User: The target is prefoldin subunit 2: MAAKGKGKTQEQIVAGFQELRQQQRAVAGKISELNGDLKEHEIVIDTLKETESSRKCFRMVGGVLVEHTVEGVLPALINHKEQDKVYIKHIHNIGKGLLF

The starting nanobody, numbered sequentially along its chain: QVQLQESGGGLVMTGGSLRLSCAVSGRTSSIKAVAWFRQAPGKEREFVSGMRWGSSDAYSADSVKDRFTISRDKTKNTVYLQMNSLKPEDTAVYYCAATNVDDKFGVWTAELFDYWGQGTQVTVSS

Structure prediction before any mutation:
Amino acid sequence: MAAKGKGKTQEQIVAGFQELRQQQRAVAGKISELNGDLKEHEIVIDTLKETESSRKCFRMVGGVLVEHTVEGVLPALINHKEQDKVYIKHIHNIGKGLLF
Amino acid sequence: QVQLQESGGGLVMTGGSLRLSCAVSGRTSSIKAVAWFRQAPGKEREFVSGMRWGSSDAYSADSVKDRFTISRDKTKNTVYLQMNSLKPEDTAVYYCAATNVDDKFGVWTAELFDYWGQGTQVTVSS
């Protein structure tokens, strides 16, 4: 009489490991994307810091292109970058949980 | 390694139309945005109209948004600026520019663009 097992099969154990690896790759990919965005933010901010403060520029805000000066827009961009850094730290902490 | 070449400038009467072309070549897969800027004598280079490369979302400065339309032929890697109802104030050298910067802030200013064409003169006579 063939034994009927209710424990995990080798196939189920492998599937569990594959799921965990998928989640780890997804988090790693998201962190990589967000760090790339931070690098782009820094390029824009550093460029504008070297630009004349009264220079006209245009910024997309909520689907509307709004005329600003560099000095007028720069504080909002810096604040946005700082908010993104906080978010990346949060995502990084989630990734640490998956490794353990 | 992006090259830009403008064409289509010239002399036109007030109220007339012109279409500028910008042929984009080289490493075009890295481009994030293309824009038209213009410079009149003694003035700074100013934003006219721009387009995100991936989405083809287009934006224009308020002074031209009802008269100028940016568009793209993706199969030819060519960007156009259709200029209607031209005014003497539109007289300038028009430049096509491209950037590899993926600006999620959505800021349009000449200092963010690394690749520039040679410029094409548009002269609007009264």

Advisor: All structures and binding outcomes here are computer predictions rather than measurements.

User: What do the nanobody replacements Y59->V in CDR2 and V101->Y in CDR3 do? Y59 rests on target M60, and V101 on target I43.

Advisor: Predicted binding is reduced, so the start remains the running best. No reliable pose emerges to show which replacement is responsible.

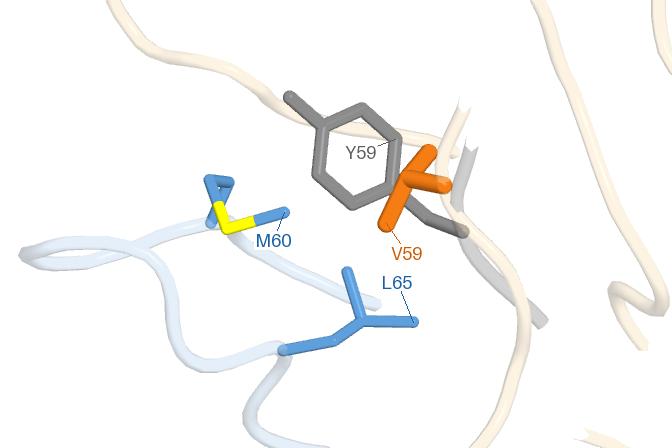
Y59->V near target M60 and L65, with the old side chain gray, the new one orange and the target blue. Dashes in these pictures mark polar contacts in a single prediction; the description keeps to bonds found in a majority of the models.

User: Next come F105->L and L112->S in CDR3. F105 lies against the target's helical H41, V44, I45, L77 and H80, and L112 against V44 and T47.

Advisor: This design is a far poorer predicted binder, with no dependable pose. Both replacements remove hydrophobic bulk, which may loosen the fit.

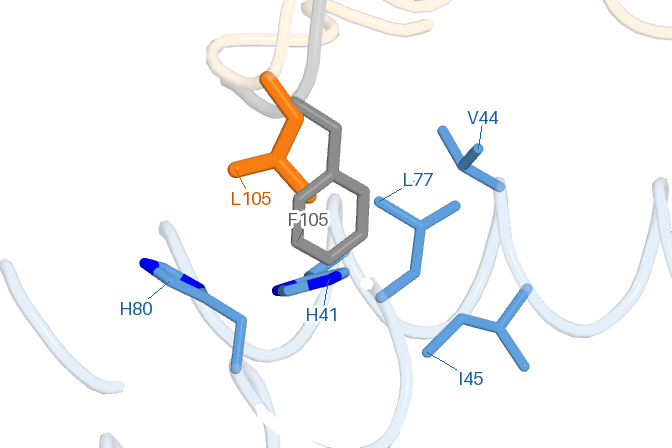
F105->L among target H41, V44, I45, L77 and H80.

User: What about D103->E with K104->G? D103 touches target V44, and K104 forms a salt bridge with target D37.

Advisor: Predicted binding falls sharply, and the pose is uncertain. Glycine cannot make that bridge, though the longer acid could also contribute.

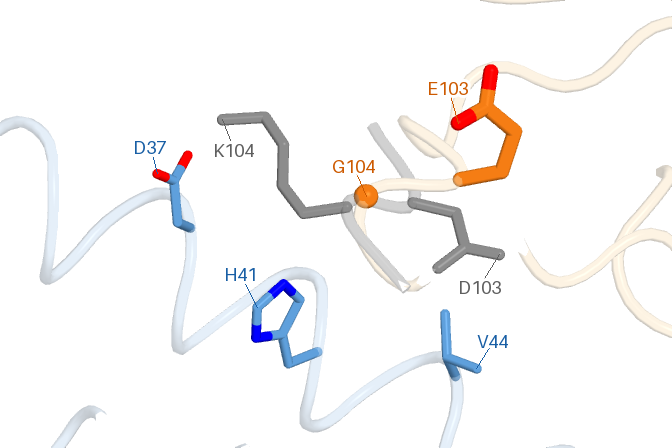
K104->G and D103->E near target D37, H41 and V44.

User: Suppose Y59->L, at the contact with target M60, accompanies F105->L on the target helices.

Advisor: Predicted binding is essentially unchanged, and neither is kept. L59 adds target L65, while L105 loses target I45 but gains a backbone hydrogen bond to R59. Gains and losses may cancel.

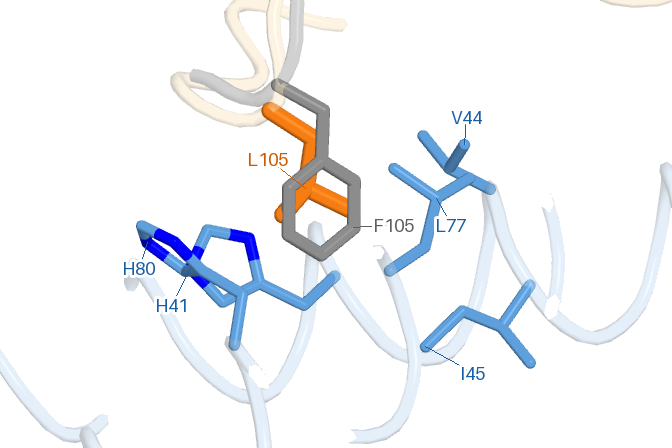
F105->L beside target H41, V44, I45, L77 and H80.

User: And R52->Y with Y59->A, both in CDR2? R52 has no stable target contact, while Y59 touches target M60.

Advisor: This is a far better predicted binder and becomes the running best. Y52 meets target M60, and A59 touches M60 and L65. Nanobody F105 shifts from target H41 and V44 toward R59 and A76. A small residue at 59 may let the aromatic at 52 settle on the hydrophobic strand, but neither replacement is tested alone.

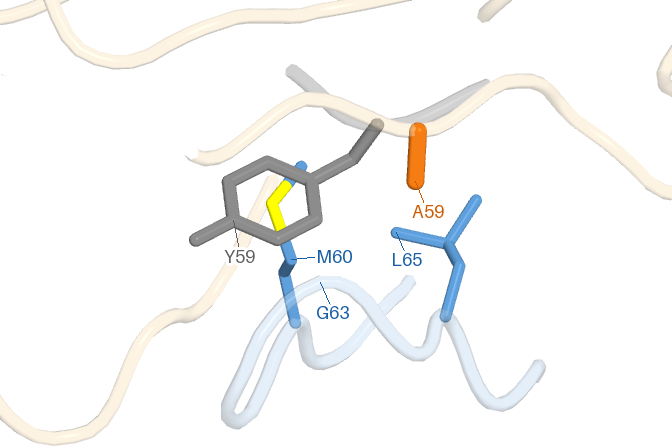
Y59->A near target M60, G63 and L65.

User: How do K104->T and V107->L fare? K104 pairs with target D37, and V107 now touches target V44 and C57.

Advisor: Predicted binding is greatly reduced, with no trustworthy pose. Losing the charge pair or reshaping residue 107 could be the cause.

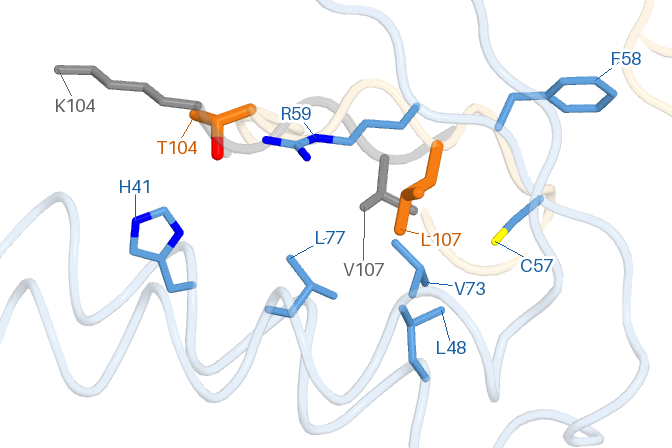
V107->L and K104->T overlaid on the earlier pose, near target H41, L48, C57, R59 and L77.

User: What of E111->D alone? This CDR3 glutamate touches target T51 and forms a salt bridge with R55.

Advisor: Predicted binding holds about level, so E111 stays. Aspartate preserves both contacts, suggesting that a shorter acid suffices.

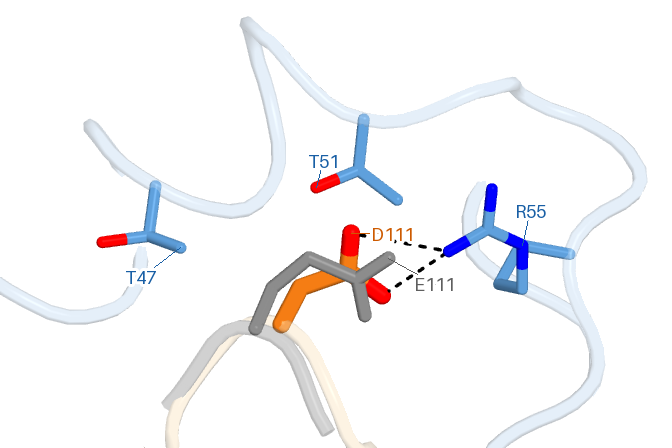
E111->D near target T47, T51 and R55.

User: Consider A59->Y with F105->L. A59 touches target M60 and L65, and F105 sits against target R59, A76, L77 and H80.

Advisor: The result is a much poorer predicted binder. Y59 touches only target M60, which nanobody Y52 no longer reaches, while L105 moves toward target H41 and V44. The two tyrosines may crowd each other, though the lost ring at 105 could also matter.

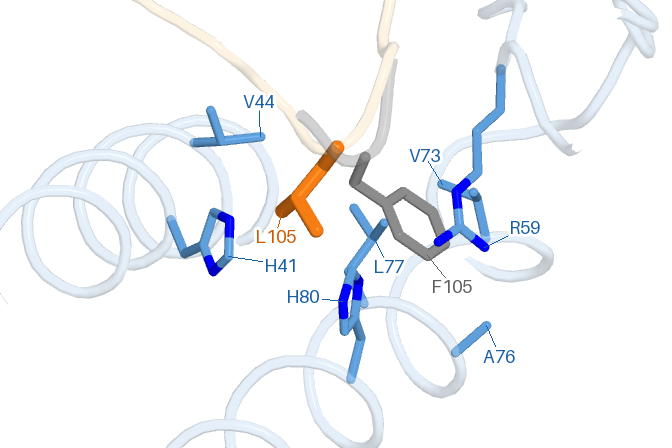
F105->L among target H41, V44, R59, A76, L77 and H80.

User: What happens with F105->A alone, at that same site by target L77 and H80?

Advisor: Predicted binding drops steeply. Alanine keeps the backbone hydrogen bond to target R59, but otherwise touches only H41. The ring's hydrophobic packing therefore appears important.

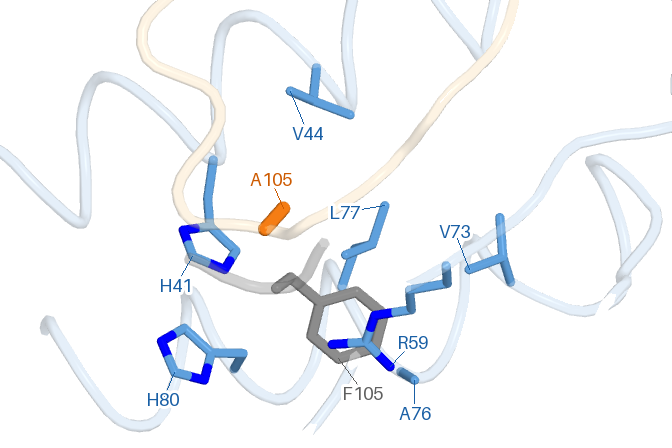
F105->A near target H41, R59, A76, L77 and H80.

User: And E111->H, replacing the acid paired with target R55?

Advisor: It is a poorer predicted binder. Histidine still touches target T51 and R55, but the salt bridge disappears. Since aspartate is tolerated, negative charge seems to be what counts.

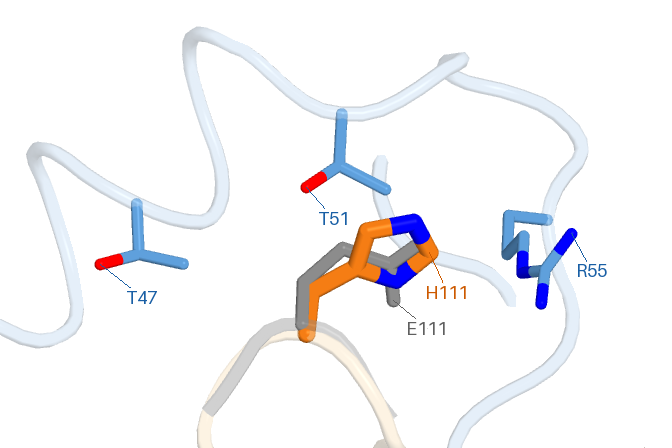
E111->H near target T47, T51 and R55.

User: How about V101->H with D103->E? V101 grazes target E40, I43 and V44, while D103 hydrogen-bonds to target H41 and touches V44.

Advisor: Predicted binding is much reduced. H101 hydrogen-bonds to target E40 and touches I43, but E103 has no lasting contact, and nanobody F105 loses its backbone bond to target R59. The longer acid may fit badly, though its effect is not isolated.

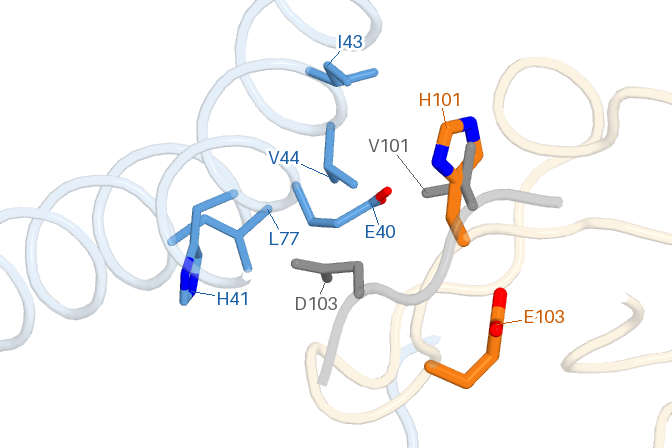
V101->H and D103->E near target E40, H41, I43 and V44.

User: What does F105->Y do, where the ring meets target R59, A76, L77 and H80?

Advisor: It gives a far poorer predicted binder. Tyrosine keeps target L77, H80 and the backbone bond, trading its packing on R59 and A76 for H41. The hydroxyl may suit this largely hydrophobic site badly, but the contacts alone hardly explain so large a drop.

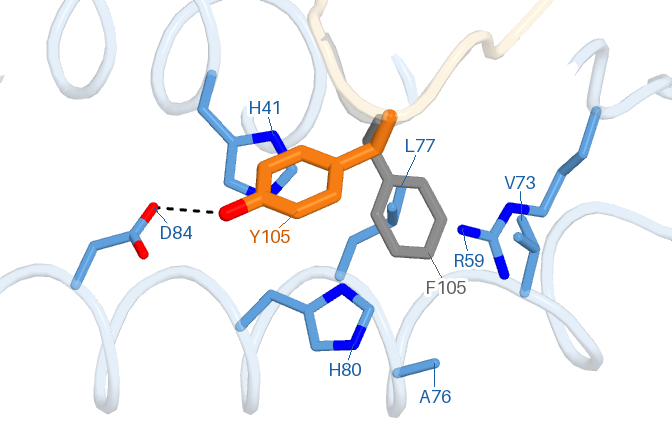
F105->Y near target H41, A76, L77, H80 and D84.

User: Then there is T109->I in CDR3, where threonine touches target C57.

Advisor: Predicted binding is improved, making this the running best. Isoleucine keeps target C57 and adds L48 and R55, so its larger nonpolar side chain probably fills the space between helix and strand better. Nanobody F105 also returns to target H41 and V44.

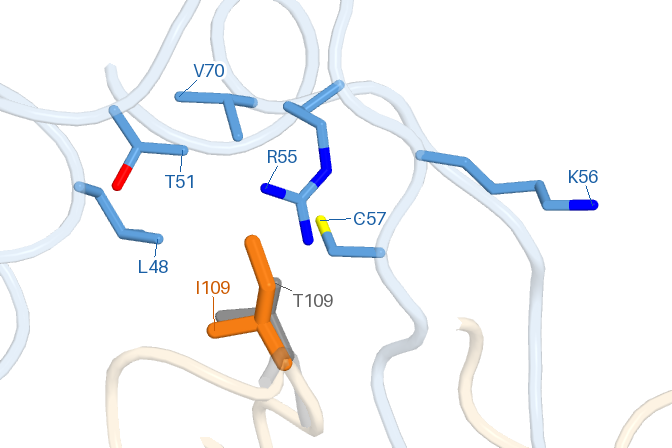
T109->I among target L48, T51, R55, C57 and V70.

User: What about D102->Q with G106->F? D102 touches target E40 and makes a backbone hydrogen bond to it, and G106 bonds backbone to backbone with target M60.

Advisor: Predicted binding is reduced. Both hydrogen bonds vanish, with Q102 only brushing target E40, and F106 only F58 and R59. A bulky ring may disrupt the close strand pairing that glycine allows.

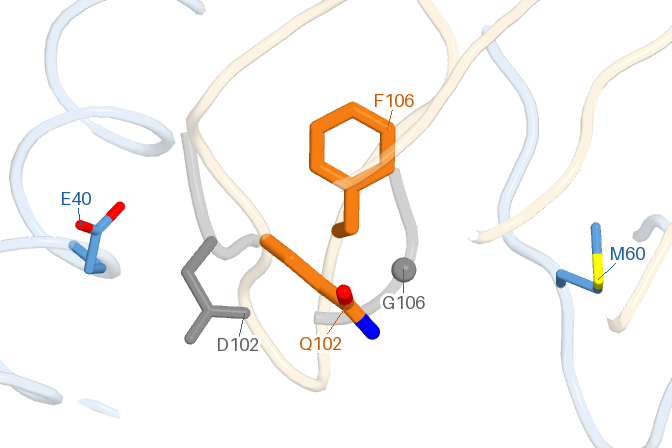
G106->F and D102->Q near target E40 and M60.

User: And D102->E with E111->D, at the contacts with target E40 and R55 respectively?

Advisor: Predicted binding barely moves, and neither is carried forward. D111 keeps its salt bridge, while E102 loses the backbone bond to target E40, suggesting that this bond is dispensable.

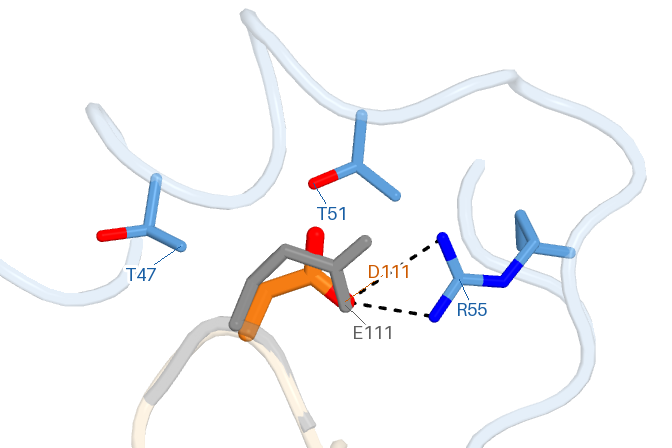
E111->D beside target T47, T51 and R55.

User: What follows from V101->L with V107->I? V101 touches target I43, and V107 now touches target L48.

Advisor: The pair makes a better predicted binder, which becomes the running best. L101 adds target E40, and I107 reaches V44, L48, R59 and L77. Slightly larger aliphatic side chains plausibly pack more fully, although either could supply the gain.

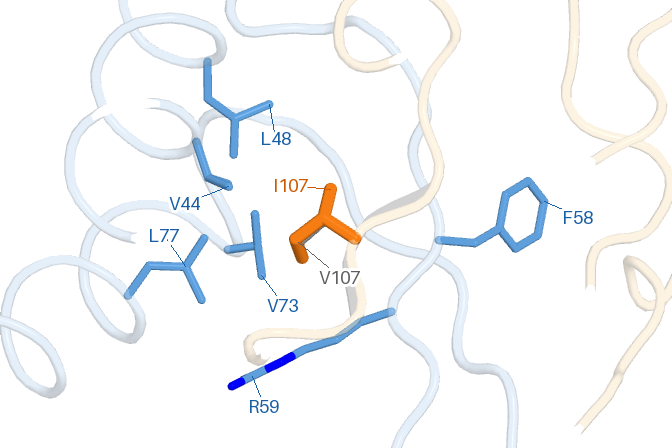
V107->I among target V44, L48, R59 and L77.

User: How do F105->T and I107->F fare? F105 touches target H41, V44, I45, L77 and H80, and I107 touches target V44, L48, R59 and L77.

Advisor: Predicted binding declines, so both are dropped. T105 loses target I45, L77 and H80, while F107 trades V44 and L48 for C57 and V73. A ring at 107 apparently cannot make up for the one lost at 105.

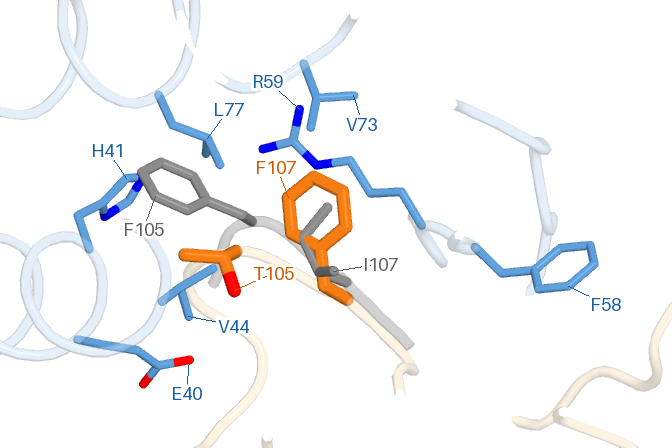
F105->T and I107->F near target H41, V44, R59, V73 and L77.

User: Which design is best overall?

Advisor: The one carrying R52->Y, Y59->A, V101->L, V107->I and T109->I is a far better predicted binder than the start: QVQLQESGGGLVMTGGSLRLSCAVSGRTSSIKAVAWFRQAPGKEREFVSGMYWGSSDAASADSVKDRFTISRDKTKNTVYLQMNSLKPEDTAVYYCAATNLDDKFGIWIAELFDYWGQGTQVTVSS

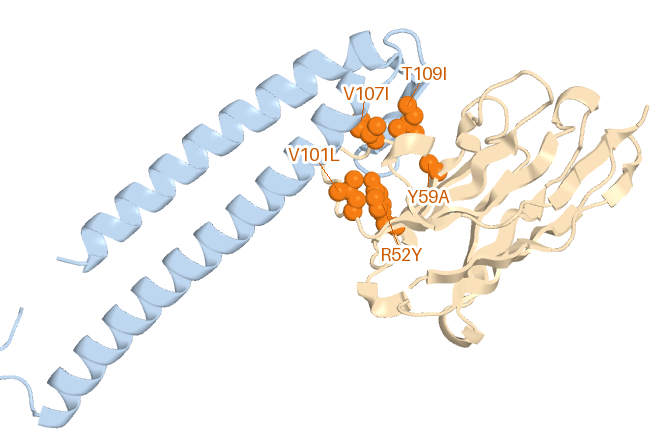
The final complex, with the target pale blue, the nanobody pale orange and changed side chains as orange spheres.

User: What does this target want from a binder?

Advisor: The predictions favor a CDR3 that pairs with the target's strand, through nanobody G106 and W108 to target M60 and F58, and packs hydrophobic side chains against its helices. Phenylalanine at 105 suits the patch around target L77 and H80, and isoleucine at 109 suits L48 and C57. L101 and I107 are favored together, as are Y52 and A59 over target M60 and L65.

Around this core, the predictions favor an acid at 111 for target R55 and, less certainly, lysine at 104 for target D37. They disfavor alanine or tyrosine at 105 and histidine at 111. Bulk at 106, glutamate at 103 and serine at 112 also look risky, though each appears only alongside another replacement.